The target is the Activator of HSP90 ATPase from Psychromonas sp. Urea-02u-13.

Target sequence: MVSEVSQRISANRQLTSKERFLQKLSIKQSIVINAPAHAIYQALTRSEQIPLYFPIKLVISKWRVGESVEYKGEINGLPFTDYGVIEKLVPNVCYQYRYWSDNHGTQQCAESYVTICYQLQVVNHQVTRLLMTQDNLVSEEMLTVMDEIVWPQLLTALKNHVQANYLKSQITVAL

Starting minibinder: MESLEELIETLERMDELLERLKRRLAEADRDGNHPDSKEYQFIIDYLEHVAPNALKELKKKKAKQ

The predicted pose of the binder on its target:
């Protein structure tokens, strides 16, 4: 029993050390959105907009740097919460937070947090490039799934929401 | 980022990925690797219950183009 536990502890320590070393694993994606930067920034930082494009039911935040942002959702009948801390809020330029999710299976500590950063690069007055980065990924297989499937789907949903929402606002102003 | 057509093709090929992830989940469960089990289960649930609805919406938008 002790030697078996010692071997599993050693394997977990190697996985933990590899997981800490894998803090270098990151995702970088960009998408061009036919909307001005302020429309994208609002979609990312207004609690009522996020559930319209992400698989999230509720966002709770005062939207202040250093304060919490919680993303609450449910998939297949199972609730989850991402517990975040806002690190940057630069209007129309950048939103960055770090979070831990109760669906990660890790302990909630500084080393388990994942940083997500959205940066907005103006192409012209009606077109913006969004750059998204995510760091501190646990495994290469999860990196592949997040990079190839999940993030492209999420960013496309964000793009579609922002473009539709901005078009509506332009119609209202014209009337 | 991939084109809308590439994203749709990727989502349509998810069956092999799901089968591989389910095998990994079973291995993690058997080995008592609870962090991996939770992450694999969450991703499998996303791919089974969220991604198909998103694919339907992408196909609707492609048809309108």
């Amino acid at each position: 029993m002790v030697s078996e536990v010692s071997q599993r502890i050693s394997a977990n320590r190697q996985l933990t050390s590899k997981e800490r070393f894998l803090q270098k694993l990151s995702i970088k994606q960009s998408i061009v959105i036919n909307a001005p930067a302020h429309a994208i920034y609002q979609a990312l930082t207004r609690s009522e907009q996020i559930p319209l494009y992400f698989p999230i039911k509720l966002v709770i935040s005062k939207w202040r740097v250093g304060e919490s942002v919680e993303y609450k959702g449910e998939i297949n009948g199972l609730p989850f919460t991402d517990y975040g801390v806002i690190e940057k809020l630069v209007p129309n330029v950048c939103y960055q937070y770090r979070y831990w999710s109760d669906n990660h299976g890790t302990q909630q500590c500084a080393e388990s947090y994942v940083t997500i950063c959205y940066q907005l690069q103006v192409v012209n007055h009606q077109v913006t490039r969004l750059l998204m980065t995510q760091d501190n990924l646990v495994s290469e297989e999860m990196l592949t799934v997040m990079d190839e499937i999940v993030w492209p789907q999420l960013l496309t949903a964000l793009k579609n929401h922002v473009q539709a929402n901005y078009l509506k606002s332009q119609i209202t102003v014209a009337l | 980022m991939e084109s809308l057509e590439e994203l749709i093709e990727t989502l349509e090929r998810m069956d092999e990925l799901l089968e591989r992830l389910k095998r990994r989940l079973a291995e993690a469960d058997r080995d008592g690797n609870h962090p991996d089990s939770k992450e694999y289960q969450f991703i499998i649930d996303y791919l089974e219950h969220v991604a198909p609805n998103a694919l339907k919406e992408l196909k609707k938008k492609k048809a309108k183009q």

Nothing here is measured in a laboratory: every structure and every outcome is a computed prediction.

Is the binder variant Y40L/Y46F predicted to be deleterious to binding? Result: Yes, so the starting design remains the parent sequence. In the binder's second helix, Y40 rests against target E141, while Y46 packs on target I75 and V150 and hydrogen-bonds to Q153. Phenylalanine lacks the hydroxyl that could make that bond, but the variant has no reliable pose, so neither substitution can be singled out.

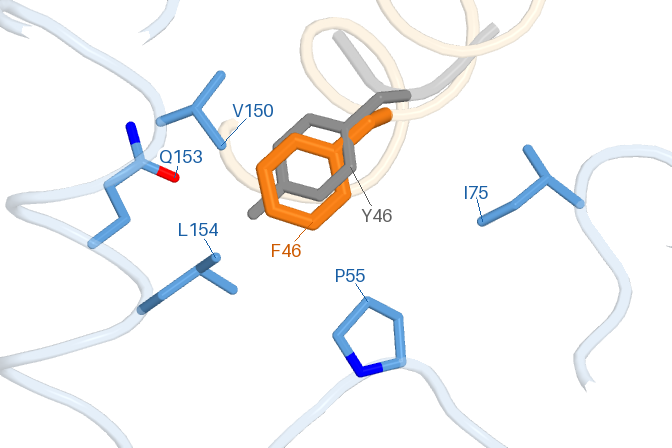
Y46F near target I75, V150 and Q153, with the old side chain gray, the new one orange and target residues blue. In every panel, a dashed line is a polar contact in that particular model; only those that persist from model to model count as bonds in the text.

Is K38R/Y46W worth pursuing for binding? Result: No, it is predicted to bind far worse. The parent's K38 hydrogen-bonds to the backbone of target D102 and lies against G105. Both replacements are bulkier, but the model cannot place this binder with confidence, leaving the cause open.

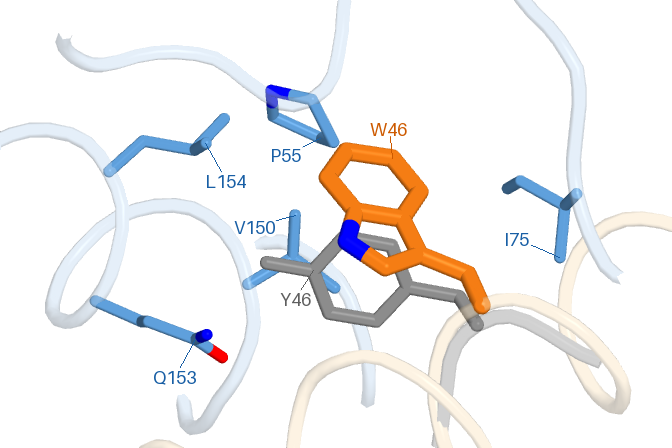
Y46W beside target P55, I75, V150 and L154.

Does K38N/D45H/L47Y/A51Y still hold onto the target as well as before? Result: No, its predicted hold is far weaker. In the parent, K38 reaches target D102, D45 grazes I75, N76 and L78, L47 packs on I149, and the A51 backbone hydrogen-bonds to Q153. Shortening one side chain and adding rings elsewhere could disturb any of these, and no dependable pose shows which.

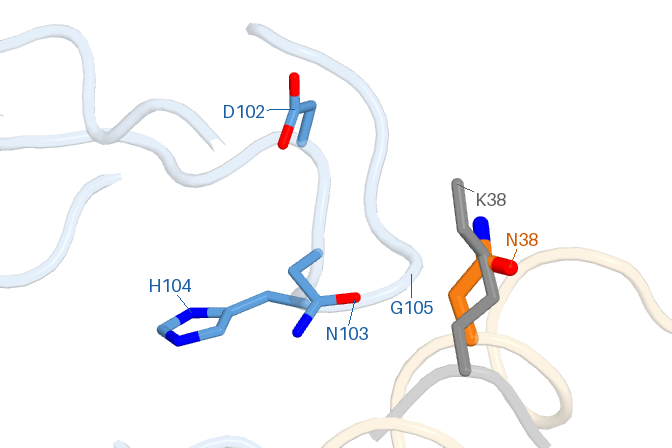
K38N beside target D102, N103, H104 and G105.

What does P52K/A54L do to affinity? Result: Predicted affinity increases greatly, and this becomes the parent sequence. Binder K52 only brushes target N76, and L54 touches Q153 less than alanine did, so direct contacts explain little. The whole pose shifts: binder I43 gains target E141, H49 settles on I75, and Y46 loses its bond to Q153. Proline interrupts helical hydrogen bonding, so removing it may let the second helix sit better.

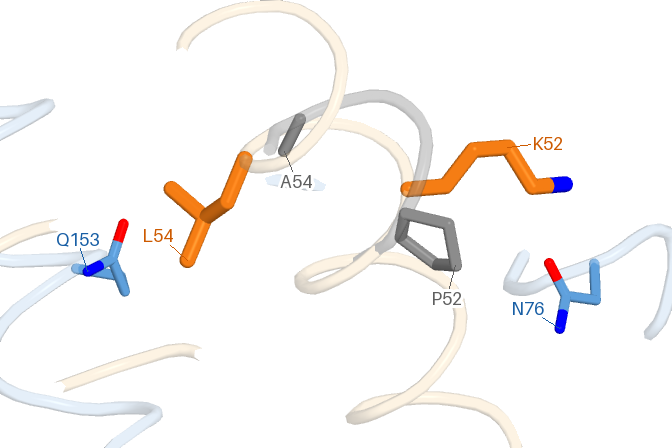
A54L and P52K near target N76 and Q153, with the old binder laid onto the new pose.

Is H34K/Y46W deleterious to binding? Result: No, it is predicted to be advantageous, and both substitutions are kept. Binder position 34 makes no lasting contact with either residue. W46 retains target I75 and V150 and adds P55 and L154, suggesting that its larger ring fills this hydrophobic patch better. The same tryptophan appears in the much poorer variant of round 2, so its partner substitution or the shifted pose may matter.

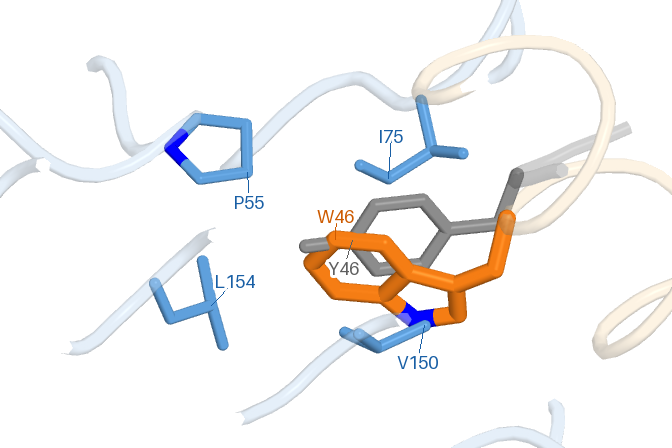
Y46W among target P55, I75, V150 and L154.

Is F42L/E48S worth pursuing? Result: No, modelled binding is far worse, and the parent sequence stays. Binder L42 keeps target N103 and M142 but loses H104, and S48 drops the glutamate's hydrogen bond to N76. Binder K38 also lets go of the D102 backbone. Both replacements may simply be too small to reach their target loops.

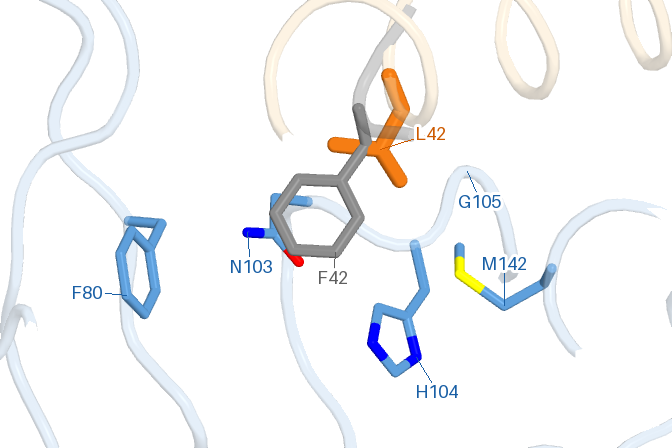
F42L near target N103, H104 and M142.

Does Y40H/K52R hold on as well as its parent? Result: No, it is expected to hold less well. Binder H40 still lies against target E141, and R52 still hydrogen-bonds to N76. Histidine offers a smaller, more polar ring, but the unchanged contacts do not explain the decline.

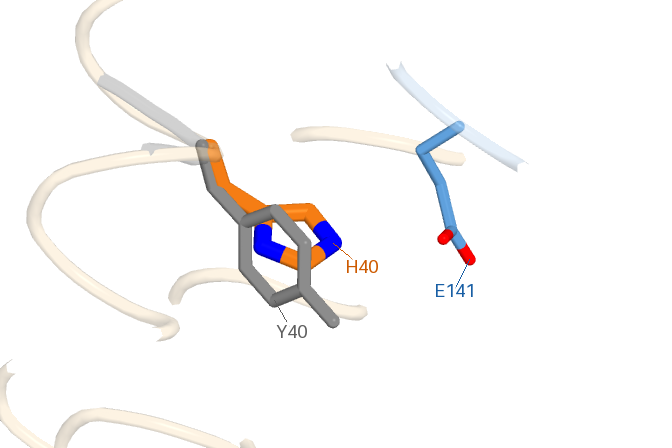
Y40H against target E141.

How does E39N/L47F affect affinity? Result: Predicted affinity decreases. Binder E39 hydrogen-bonds to target S139, whereas the shorter, uncharged N39 turns to the N103 backbone and H104. F47 covers target V145 and I149 just as leucine does, while binder L17 loses I149. The missing S139 bond or crowding by the new ring could be responsible.

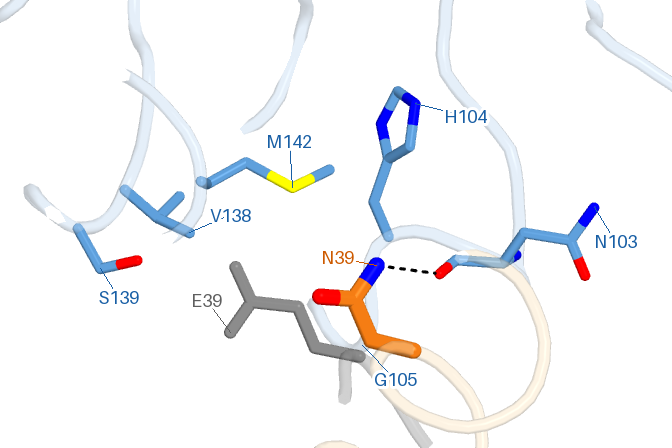
E39N near target N103, H104 and S139.

Is F42Y/E48K deleterious to binding? Result: No, the prediction improves, and the pair is carried forward. Binder Y42 preserves the ring's contacts with target N103, H104 and M142, and K48 packs on N76 in place of a hydrogen bond. Salt bridges appear from binder D36 to target R20 and from binder K38 to target D102, the latter replacing a backbone bond. The benefit may therefore be indirect.

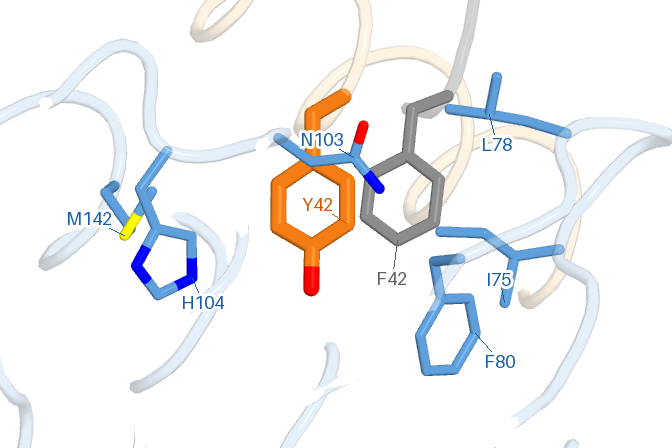
F42Y near target F80, N103, H104 and M142.

Is E2D/K52A worth pursuing? Result: Not for binding, which is predicted to be about unchanged, so the parent sequence stays. Binder D2 loses a faint touch on target Q153, and A52 gives up the hydrogen bond to N76. That bond seems dispensable, which fits the idea that round 4 owes little to the lysine itself.

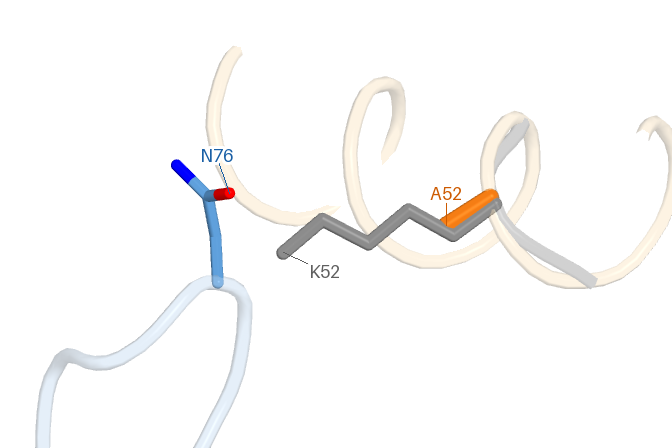
K52A beside target N76.

Does M14I/P35G/Y40F/I43W hold on as well as before? Result: Yes, and even better in the prediction, making it the new parent sequence. Binder I14, in the first helix, keeps target I149, G35 largely withdraws from G105, and F40 stays on E141 without a hydroxyl. W43 adds M146 to the isoleucine's contacts with target E141, M142 and V145, and binder L17 gains T144. Broader packing on this target helix may help, but no substitution is isolated.

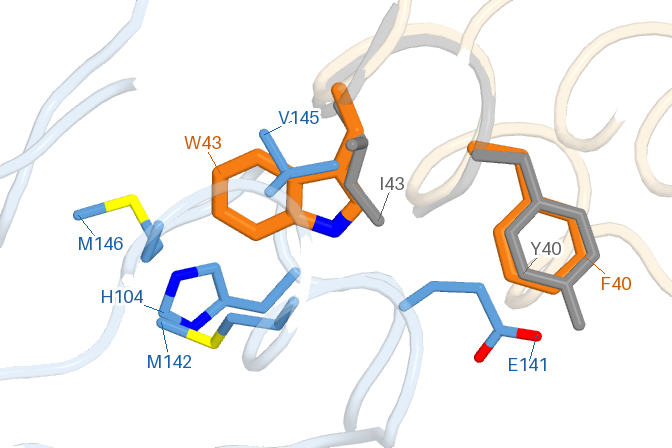
I43W and Y40F near target E141, M142, V145 and M146.

What is the effect of E39L/K64A on affinity? Result: Computed affinity decreases. Binder position 64 stays clear of the target, which points toward position 39. Leucine packs on target H104 and V138 but cannot hydrogen-bond to S139. As in round 8, that bond is lost, and here it seems to outweigh relief from the like charge of target E141.

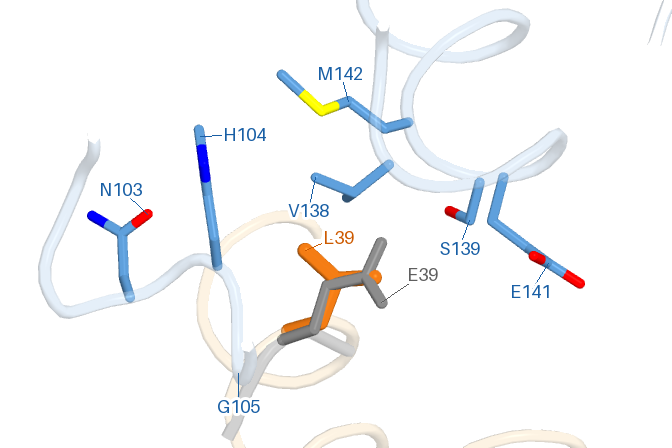
E39L near target H104, V138, S139 and E141.

Is D45S/K48E deleterious to binding? Result: No, it is predicted to be neutral and is not adopted. Binder S45 keeps target I75 and L78 but loses N76, to which E48 now hydrogen-bonds. The target's amide can pair with many polar groups, so one position may be covering for the other.

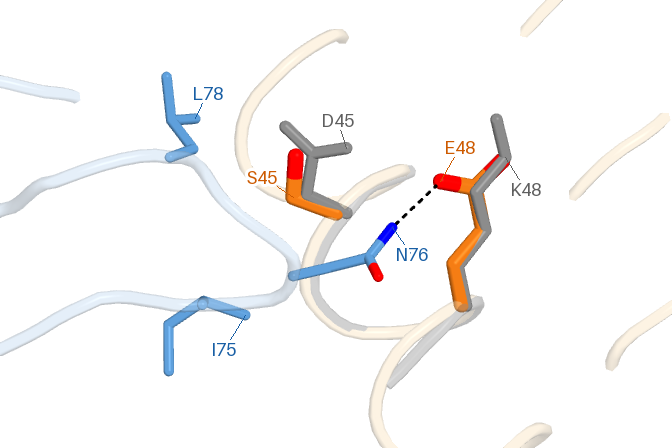
D45S and K48E near target I75, N76 and L78.

Is K38R/E39I worth pursuing? Result: No, it is predicted to bind far worse. Binder R38 forms a salt bridge with target D102, giving up the lysine's backbone bond and its packing on N103. I39 keeps H104 but loses S139, and its branched side chain suits a helix less well. Each position has already changed in poorer variants, so both substitutions are suspect.

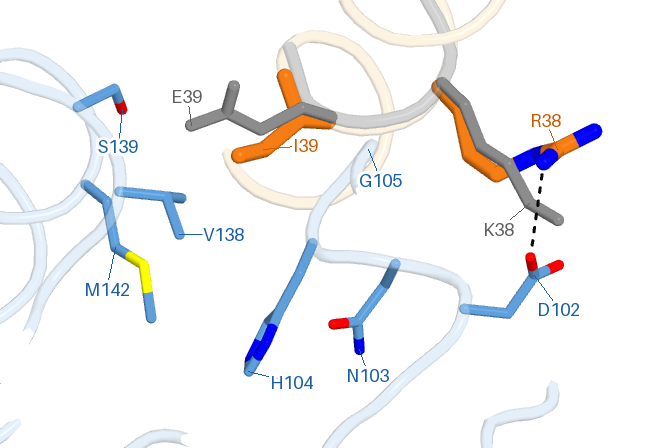
E39I and K38R near target D102, N103, H104 and S139.

Does L21N/H49Y hold on as well as before? Result: Yes, about as well in the model, and the parent sequence is retained. In the binder's first helix, N21 adds a hydrogen bond to target E141 and R20 gains a salt bridge to it, while L17 loses T144. Binder Y49 extends from target I75 to P55. These extra contacts bring no clear net gain.

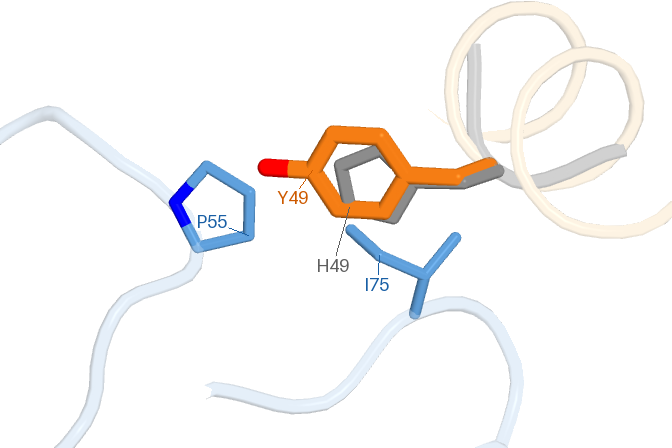
H49Y beside target P55 and I75.

How does M1S/R24K/W43L/K62I affect affinity? Result: There is no discernible predicted effect, and nothing is carried forward. Binder positions 1 and 62 have no stable contact, and K24 preserves the salt bridge to target E141. L43 loses target M146 but keeps E141, M142 and V145, while binder Y42 gains M142. A smaller hydrophobic residue seems sufficient here.

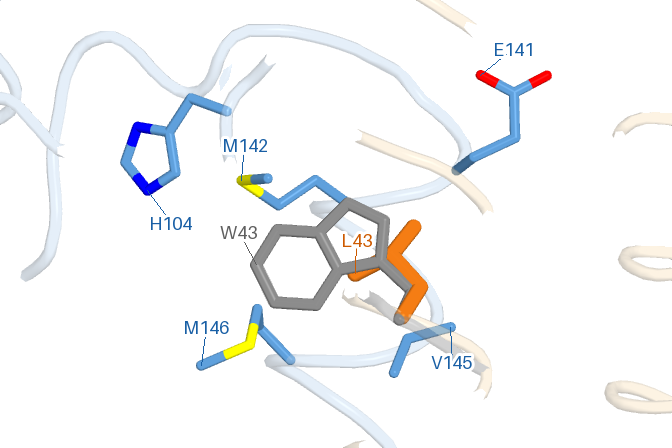
W43L near target M142, V145 and M146.

Is T10N/R24E/K38M/D45E deleterious to binding? Result: No, it comes out neutral in the prediction, and the parent sequence stands. Binder N10 only skims target I149 and Q153, and E45 keeps the hydrogen bond to N76. E24 trades a salt bridge with target E141 for like charges, and M38 packs on N103 without bonding to D102. Neither lost interaction appears essential, although compensation is possible.

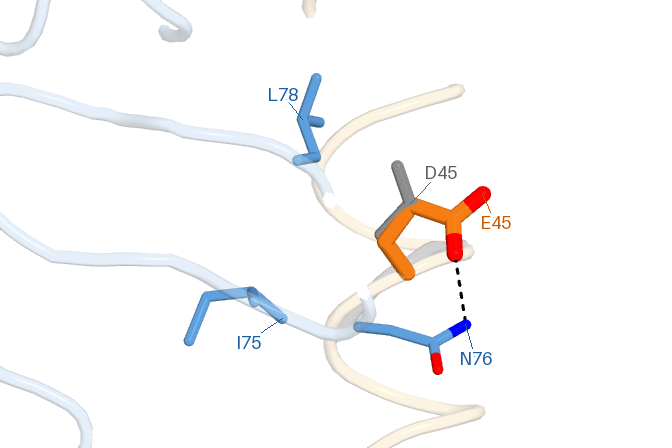
D45E near target I75, N76 and L78.

Is D29K/W43L worth pursuing? Result: Not for binding, since the prediction is about the same and the parent sequence stays. Binder position 29 makes no steady contact, so this is a cleaner test of position 43. Again L43 loses target M146 while binder Y42 picks up M142. The gain in round 11 therefore probably does not depend on tryptophan's size.

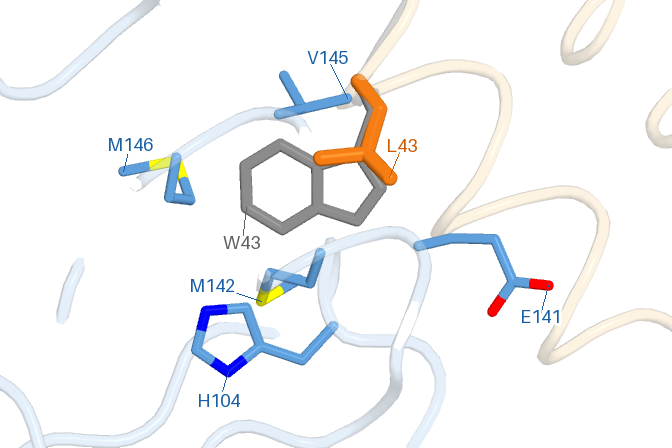
W43L beside target E141, M142, V145 and M146.

The best design is the one from round 11, predicted to bind far better than the start. It carries M14I/H34K/P35G/Y40F/F42Y/I43W/Y46W/E48K/P52K/A54L.

Final sequence: MESLEELIETLERIDELLERLKRRLAEADRDGNKGDSKEFQYWIDWLKHVAKNLLKELKKKKAKQ

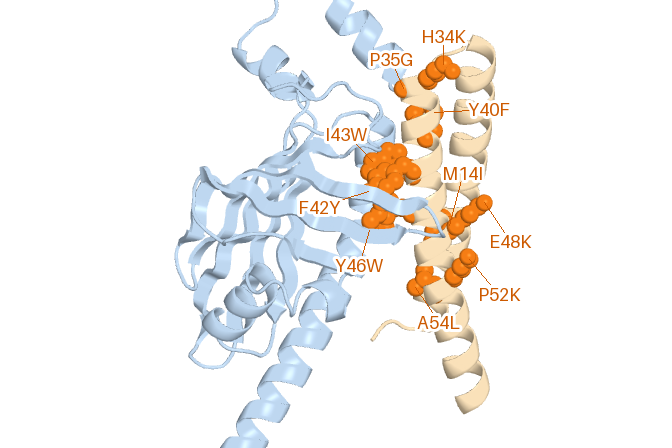
The whole final complex, with the target pale blue, the binder pale orange and side chains that differ from the start as orange spheres.

What does this target want from a binder? The predictions favor a second helix without proline at 52, presenting a hydrophobic face. In that pose, tryptophan suits binder position 46, against target P55, I75, V150 and L154. Position 43 takes tryptophan or leucine against target M142 and V145, while binder I14, L17, L47 and V50 gather around target I149. Phenylalanine or tyrosine suits position 42, by target N103, and position 40, against E141.

Among polar contacts, the predictions most consistently favor binder E39, which hydrogen-bonds to target S139. Lysine or methionine serves at 38, and positions 24, 45, 48 and 52 tolerate some variation. They argue against asparagine, leucine or isoleucine at 39 and arginine at 38, and more tentatively against leucine at 42, leucine or histidine at 40, and aromatic rings at 47. Each of these is tested alongside other substitutions, so each warning remains an inference.